# Nanobody design against a bacterial GIY-YIG domain protein

A glutamate on a helix near the target's C-terminus places an acidic side chain beside a β-strand, and the starting nanobody reaches across both. The target is a bacterial GIY-YIG domain-containing protein, possibly one domain of a longer chain. All structures and outcomes here are computed, and none has been checked by experiment.

Target sequence: MWYIYIIRCGDNSLYTGIATDVERRFEEHQRDKGARYLRGRGLLQLVFQRAVGTRSQASKVEYQIKKLSKVRKETLISDGGLFENFLISR

Starting nanobody: EVQLVESGGGQVETGGSLRLSCQASGSDFSKYAAAWFRQRPGKEREFVATISSSGDYTTYGSSVKGRFTISRDNAKSTVYLQMNSLKPEDTAVYYCYASSYRRDSWGQGTQVTVSS

Backbone model:
């Protein structure tokens, strides 16, 4: 099972990723052993996760989420139930 | 957090129909998006359909689009999967899933078997 997740960085920016184990991947990011983009970005907060499906399905969702504006990403994570409102295809 | 229990699985012939149900309890289900996933023999668990918390938005996997319909009744805390024109490749354990931002829950699954 692949999940999509969103991390809030110390500078208030948002990072989107996919993983099979979001908790483990998030811990890797906190130790600066994950994505290069996140290294040195201050305190990280996991603010969203959602089960997506196969690796291929998760990659399609990741691409679509990364294209969203910051305002739309903030809306996506605010109540947690609004993900489908963006009609994210898989 | 919510607890989810699926029902309605069973055996059906190719071309037949089944309706799966998923009963939610524990929290206000109207705040949760819901989905169906399935695990076919020897395959990883894959997306089938999802529905927004309000029921206004739905998305389907390409292999089921046009044959399956997801719906919900928030007054009954229930989500449904109507499966029509069933094929042998639809044979799987079907899982109910509910999520609200970083919180999620899985059902135990219900077996669907489509015979030729």
């Amino acid at each position: 099972m692949w999940y999509i997740y969103i991390i809030r960085c110390g500078d208030n920016s948002l990072y989107t990723g996919i993983a099979t184990d979001v908790e483990r991947r998030f811990e890797e990011h906190q130790r600066d052993k994950g994505a290069r983009y996140l290294r040195g970005r201050g305190l990280l907060q996991l603010v969203f996760q959602r089960a997506v499906g196969t690796r291929s399905q998760a990659s399609k969702v990741e691409y679509q989420i990364k294209k969203l504006s910051k305002v739309r990403k903030e809306t996506l994570i605010s109540d947690g139930g609004l993900f489908e409102n963006f009609l994210i295809s898989r | 957090e919510v607890q989810l229990v699926e029902s309605g699985g069973g055996q059906v012939e190719t071309g037949g129909s089944l309706r799966l149900s998923c009963q939610a309890s524990g929290s206000d289900f109207s705040k949760y998006a819901a989905a169906w996933f399935r695990q076919r023999p020897g395959k990883e668990r894959e997306f089938v359909a999802t529905i927004s918390s309000s029921g206004d938005y739905t998305t389907y996997g390409s292999s089921v689009k046009g044959r399956f319909t997801i719906s919900r009744d928030n007054a009954k805390s229930t989500v449904y999967l109507q499966m029509n024109s069933l094929k042998p490749e639809d044979t799987a354990v079907y899982y109910c899933y509910a999520s609200s931002y970083r919180r999620d829950s899985w059902g135990q699954g219900t077996q669907v078997t489509v015979s030729s």

Numbering runs sequentially along each chain, with no antibody scheme. At the start, the binder's CDR2 meets target Glu84 and Asn85, while CDR3 follows the strand from Gln49 to Ala51. Framework residues Phe37, Arg45 and Trp106 gather around target Met1. Substitutions are always in the binder, and each variant is compared with the current lead, initially the starting design.

## 1. Tyr97 to Arg, Ser99 to Tyr

In CDR3, Tyr97 rests on target Arg50 and Ala51 and hydrogen-bonds to the Ala51 backbone, while Ser99 hydrogen-bonds to Arg50. Predicted affinity decreases sharply, and no reliable pose emerges. A positive charge and a bulky ring may both be hard to accommodate beside the target's arginine.

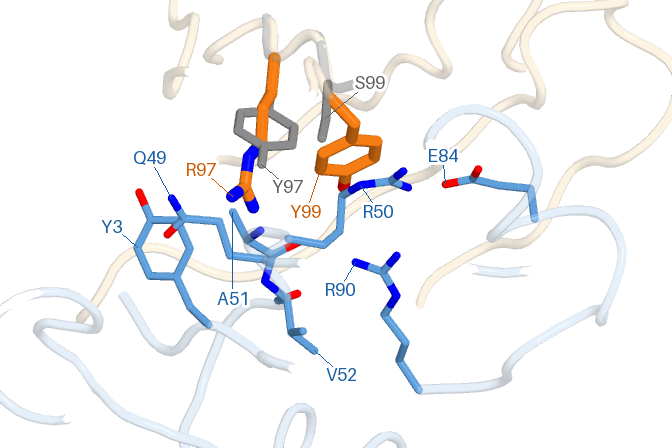
Tyr97 to Arg and Ser99 to Tyr, overlaid on the earlier pose near target Arg50 and Ala51, with old side chains gray, new ones orange and target residues blue. Here and below, any dashes link polar atoms that lie close in one sampled model; a bond that most other predictions lack is treated as absent in the text.

## 2. Ser52 to Lys, Ser100 to Asp

Ser52 in CDR2 only grazes target Glu84 and Asn85, and Ser100 in CDR3 has no lasting contact. Computed binding goes up substantially, making this variant the current lead. Lys52 lies against Glu84, where its length and positive charge plausibly help. Binder Thr50 gains a hydrogen bond to target Arg50 as Ser99 loses its own, and binder Phe47 and Thr50 reach Leu87. Asp100 makes no steady contact, but its share of the gain cannot be separated from the lysine's.

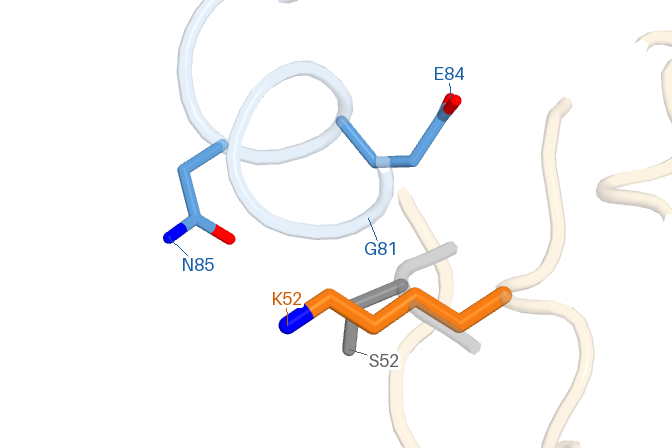
Ser52 to Lys beside target Gly81, Glu84 and Asn85.

## 3. Lys31 to Arg, Asp56 to Ser

Neither Lys31 in CDR1 nor Asp56 in CDR2 steadily touches the target. The pair is predicted to be harmless but brings no gain, so it is not kept. Both new side chains also stay clear of the target, which probably explains the indifference.

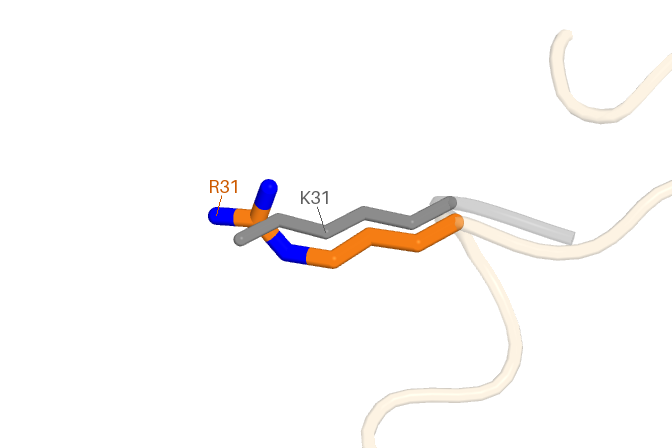
Lys31 to Arg, with no target residue close enough to draw.

## 4. Asp56 to Ser, Asp100 to Arg

Both aspartates lack stable target contacts. This variant is expected to be a much weaker binder. The replacements make no steady contact either, yet Lys52 leaves target Glu84, and binder Tyr101 trades Phe48 for Ser78. Since Ser56 was tolerated in variant 3, Arg100 is the likelier cause, perhaps because reversing the charge disturbs CDR3 or is unfavorable near target Arg50.

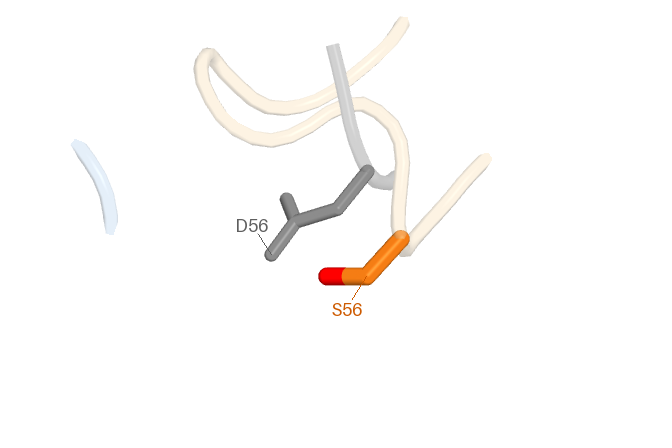
Asp56 to Ser, with no target residue within drawing range.

## 5. Lys31 to Arg, Ala33 to Met

In CDR1, Lys31 is clear of the target and Ala33 just brushes Glu84. Predicted affinity increases, and the current lead now carries Arg31 and Met33 alongside Lys52 and Asp100. Arg31 remains out of contact and showed no benefit in variant 3, which points toward Met33. The methionine only skims target Arg50 and Glu84, however, and some contacts with Arg50 and Leu87 disappear elsewhere, so the contacts do not explain the gain.

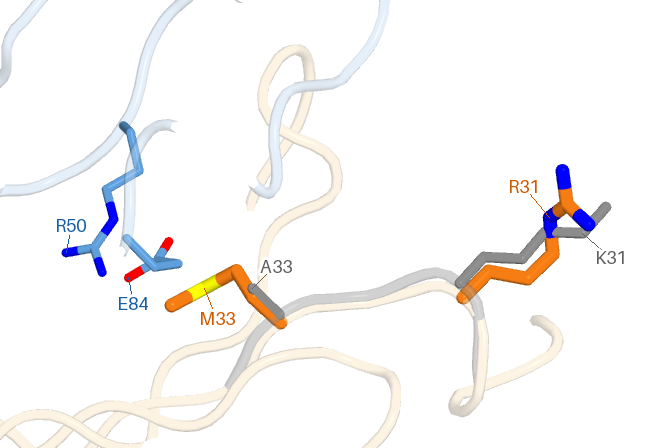
Ala33 to Met and Lys31 to Arg, shown with target Arg50 and Glu84.

## 6. Tyr57 to Gly, Tyr101 to Asn

Binder Tyr57 leans on target Glu84 and Asn85. Tyr101 sits among target Phe48, Arg50, Gly80, Gly81, Phe83 and Glu84, hydrogen-bonding to Glu84 and pairing its backbone with that of Gln49. Computed binding goes down steeply.

Gly57 loses touch with the target. Asn101 keeps the backbone pairing and bonds to Arg50, but packs only against Phe48 and Gly80. Binder Thr50 also loses its bond to Glu84, and Lys52 its packing there. The glycines of the target helix probably leave room for a ring, which asparagine cannot fill.

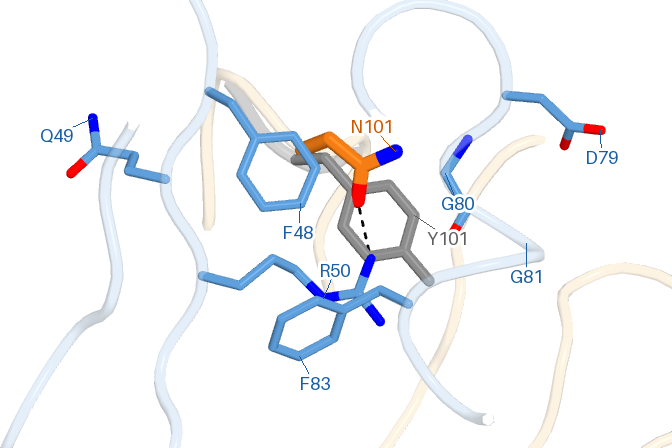
Tyr101 to Asn among target Phe48, Gln49, Arg50 and Gly80.

## 7. Tyr57 to Ala, Asp104 to Trp

Tyr57 covers target Glu84 and Asn85, and Asp104 in CDR3 hydrogen-bonds to target Tyr3. The combination is predicted to be very harmful, leaving the binder without a credible pose. Alanine likely gives up the helix packing, while tryptophan cannot accept a hydrogen bond as a carboxylate does.

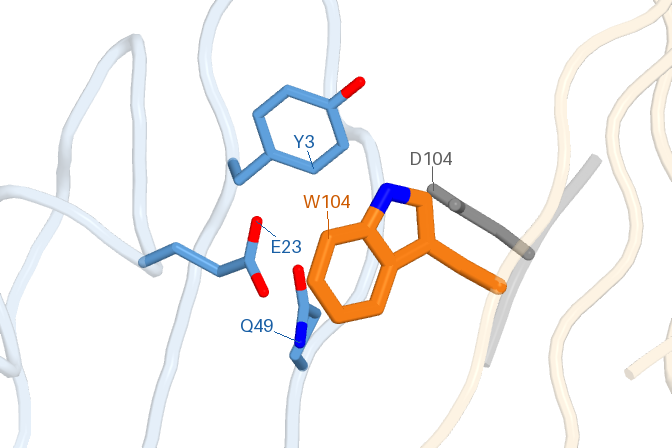
Asp104 to Trp near target Tyr3, Glu23 and Gln49.

## 8. Thr50 to Ala, Asp104 to Leu

Binder Thr50 hydrogen-bonds to target Glu84 and touches Leu87, while Asp104 bonds to Tyr3. These substitutions are expected to reduce affinity. The pose shifts, with Ala50 against Glu84 and Leu104 against Tyr3 and Gln49. Binder Phe47 moves onto the helix region, and Lys52 and Tyr57 slip off Glu84. The added nonpolar contact apparently does not repay the lost hydrogen bonds.

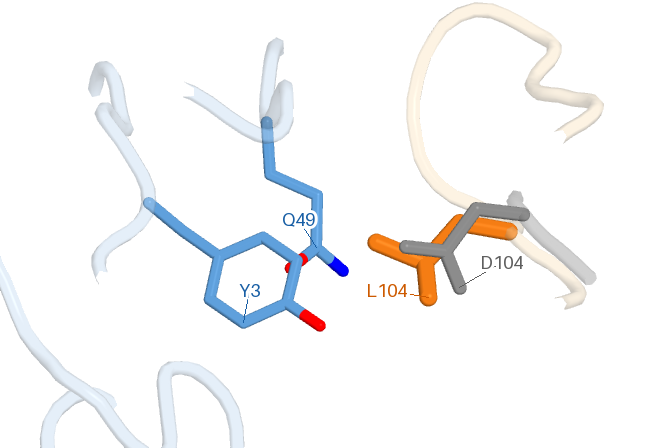
Asp104 to Leu beside target Tyr3 and Gln49.

## 9. Met33 to Phe, Lys52 to Ser

Met33 lightly touches target Arg50 and Glu84, and Lys52 lies along Glu84 with a hydrogen bond to Asn85. A large decrease in affinity is predicted. Phe33 settles on Arg50, but Ser52 has no steady partner. Binder Tyr57 also loses Glu84, and Thr59 loses Leu87. CDR2 seems to loosen from the helix, through the shorter side chain, the rigid ring or both.

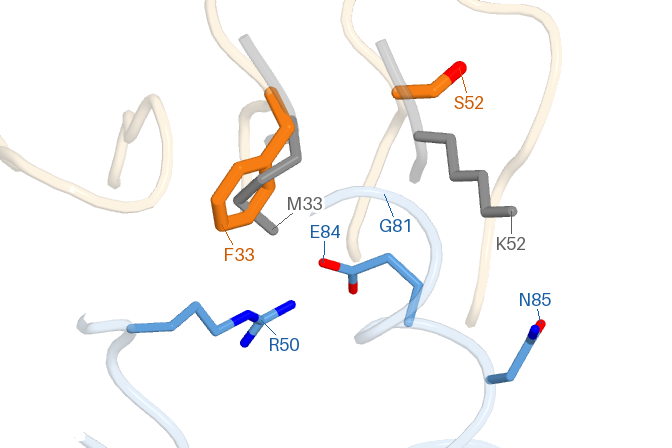
Met33 to Phe and Lys52 to Ser around target Arg50, Glu84 and Asn85.

## 10. Tyr57 to Phe, Tyr101 to Phe

Both tyrosines contact target Glu84, Tyr101 with a hydrogen bond, and each substitution removes only a hydroxyl. The expected result is a far weaker binder. The nanobody adopts a different pose, with Phe57 on target Ser78 and Phe101 among Leu68, Arg72, Thr75, Leu76, Leu82 and Phe86. This suggests that one or both hydroxyls help specify the original site, whereas a plain ring can settle on another hydrophobic patch.

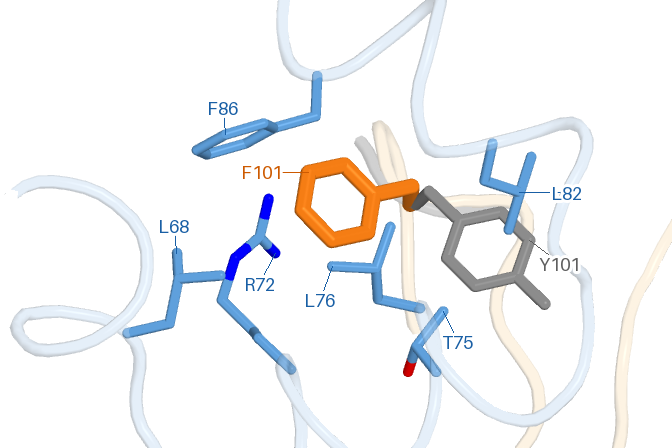
Tyr101 to Phe, with the old binder overlaid on the new pose near target Leu68, Arg72, Leu76 and Phe86.

## 11. Tyr32 to Leu, Met33 to Arg

Tyr32 makes no persistent target contact, and Met33 sits at the fringe of target Arg50 and Glu84. Computed binding goes down heavily, with no dependable placement of the binder. Arg33 may be repelled by Arg50, or losing the neighboring ring may reshape CDR1.

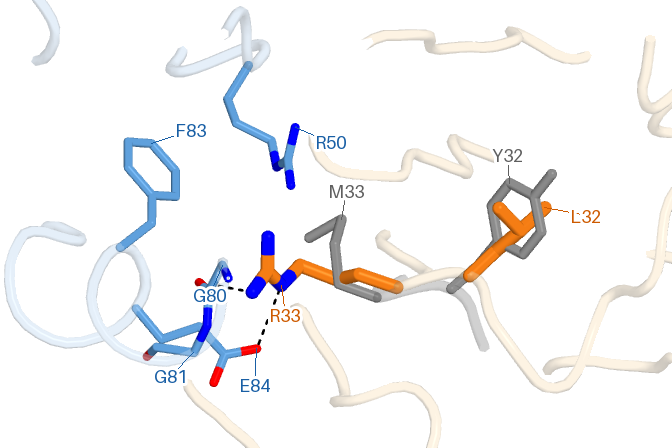
Met33 to Arg and Tyr32 to Leu, shown with target Arg50, Phe83 and Glu84.

## 12. Tyr57 to Glu, Tyr97 to Ala

Tyr57 rests on target Glu84 and Asn85, and Tyr97 both packs against Ala51 and bonds to its backbone. The changes are expected to reduce affinity greatly, and the pose becomes uncertain. Glu57 would bring like charge toward Glu84, and Ala97 is presumably too short to reach the strand.

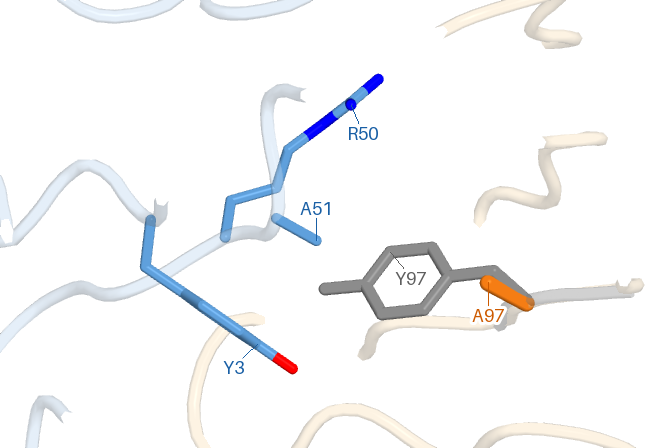
Tyr97 to Ala, overlaid on the earlier pose near target Tyr3, Arg50 and Ala51.

## 13. Ser99 to Leu, Arg102 to Met

Ser99 has only glancing contact with target Gln49 and Arg50. Arg102 packs on target Val47 and bonds to its backbone, while its own backbone bonds to Gln49. Predicted affinity decreases markedly, and no convincing complex forms. Methionine cannot donate the arginine's hydrogen bond, and leucine may crowd position 99, as tyrosine may have in variant 1.

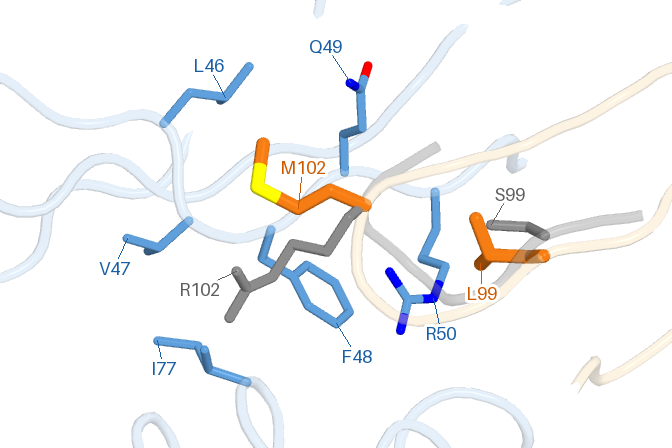
Arg102 to Met and Ser99 to Leu along target Val47, Phe48, Gln49 and Arg50.

## 14. Tyr57 to Thr, Asp104 to Met

Tyr57 meets target Glu84 and Asn85, and Asp104 hydrogen-bonds to Tyr3. This pair is predicted to be harmful. Thr57 merely grazes target Ile88, while Met104 lies against Tyr3 and Gln49 without the bond. As in variant 8, nonpolar packing seems a poor exchange for the aspartate, though the missing ring could also account for the loss.

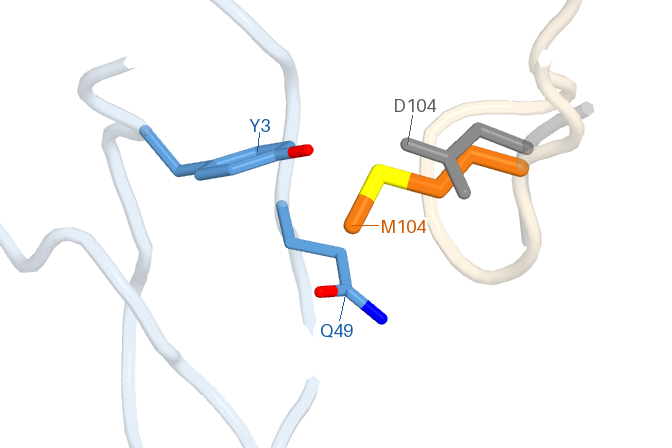
Asp104 to Met beside target Tyr3 and Gln49.

## 15. Met33 to Val, Thr50 to Arg

Met33 skims target Arg50 and Glu84, and binder Thr50 bonds to Glu84 next to Leu87. The variant is expected to be a much weaker binder and has no trustworthy pose. Although arginine complements Glu84 in charge, it may be too long for this spot, and branched valine may fit poorly at position 33.

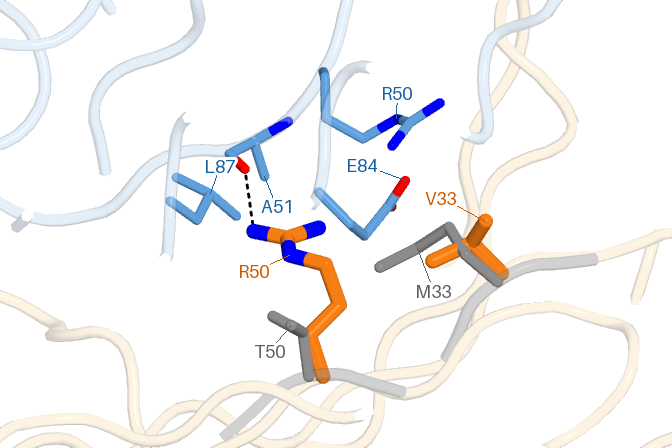
Thr50 to Arg and Met33 to Val near target Arg50, Glu84 and Leu87.

## 16. Thr50 to Glu, Tyr97 to Trp

Binder Thr50 hydrogen-bonds to target Glu84, and Tyr97 to the Ala51 backbone. Computed binding goes down by a wide margin, again without a settled pose. The new glutamate would face another carboxylate, and tryptophan probably cannot reproduce the reach of the tyrosine hydroxyl.

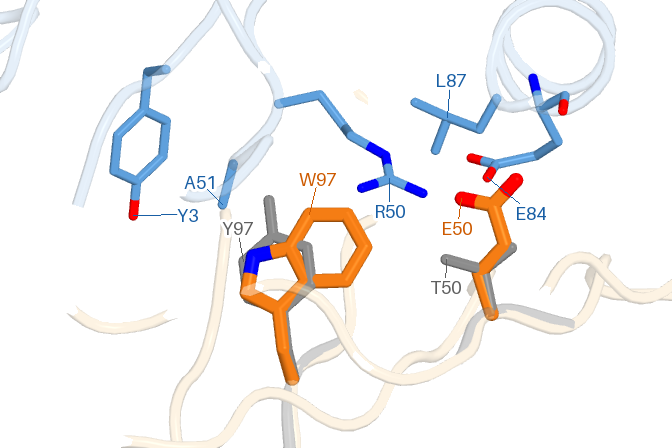
Thr50 to Glu and Tyr97 to Trp, overlaid on the earlier pose near target Ala51, Glu84 and Leu87.

## 17. Lys52 to Ser, Asp100 to Asn

Lys52 engages target Glu84 and Asn85, while Asp100 has no steady partner. Affinity is predicted to decrease. Ser52 still touches Glu84 but loses the Asn85 bond, and Asn100 stays out of contact. New contacts elsewhere, including binder Met33 on Glu84 and Tyr57 on Ile88, do not compensate. Both charges introduced in variant 2 are gone, so either could matter.

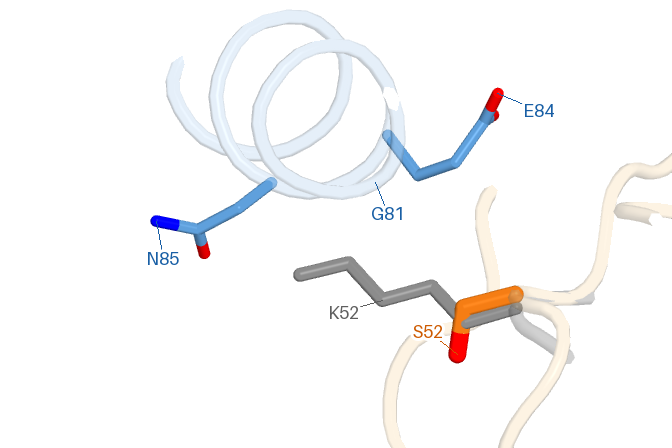
Lys52 to Ser beside target Gly81, Glu84 and Asn85.

## 18. Met33 to Leu, Arg102 to His

Met33 borders target Arg50 and Glu84, and Arg102 bonds to the Val47 backbone and to Gln49. The prediction is for a weaker binder. Leu33 packs on Arg50, and His102 retains the Val47 packing and the backbone bond to Gln49. The bond to Val47 is lost, a plausible cost of the shorter side chain, although Leu33 may contribute.

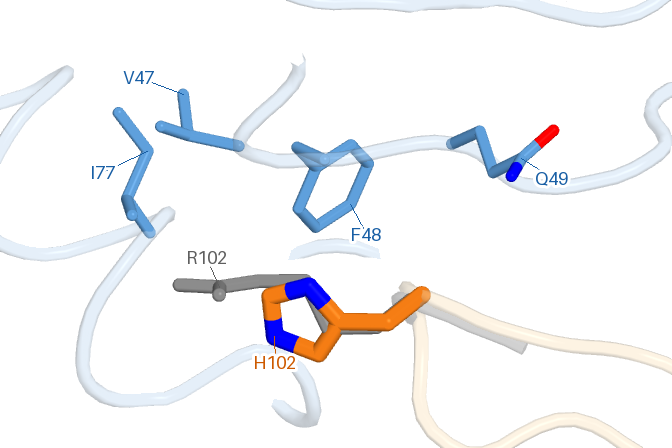
Arg102 to His near target Val47, Phe48, Gln49 and Ile77.

## The final design

Variant 5 is the best overall, carrying Lys31 to Arg, Ala33 to Met, Ser52 to Lys and Ser100 to Asp. Its interface is modelled with confidence, and its predicted affinity is far above that of the start.

Final nanobody: EVQLVESGGGQVETGGSLRLSCQASGSDFSRYMAAWFRQRPGKEREFVATIKSSGDYTTYGSSVKGRFTISRDNAKSTVYLQMNSLKPEDTAVYYCYASDYRRDSWGQGTQVTVSS

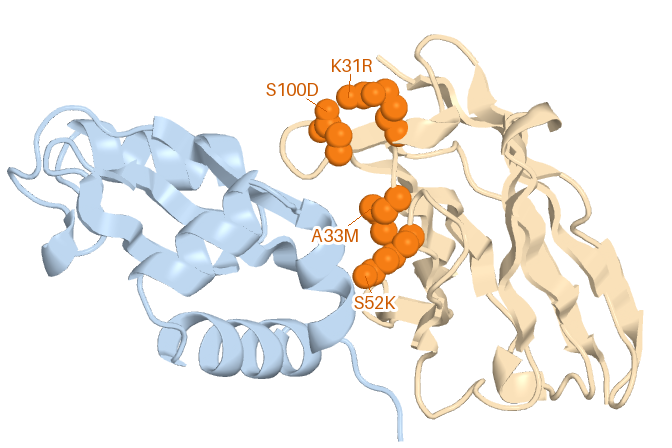
The final complex, with the target pale blue, the binder pale orange and side chains that differ from the start as orange spheres.

## What this target wants from a binder

The predictions favor a binder that holds the strand and the helix together, though paired substitutions make each individual preference an inference. Along the strand, they favor Tyr97 for the target's Ala51 backbone, a long hydrogen-bond donor such as Arg102 for Val47, and an acceptor such as Asp104 for neighboring Tyr3. Tyr101 bridges strand and helix, pairing with Gln49 while reaching Glu84. Binder Phe37, Arg45 and Trp106 cover target Met1 but were never varied.

Around target Glu84 and Asn85, the preferred binder residues are a small hydroxyl at 50, lysine at 52 and tyrosine at 57. Flexible Met33 and acidic Asp100 are worth keeping despite their scant contact, while positions 31 and 56 appear tolerant.

The predictions argue against bulk at binder positions 50 and 99, acids facing Glu84, arginine at 33 or 100, and trading the interface's hydrogen-bonding side chains for purely hydrophobic ones.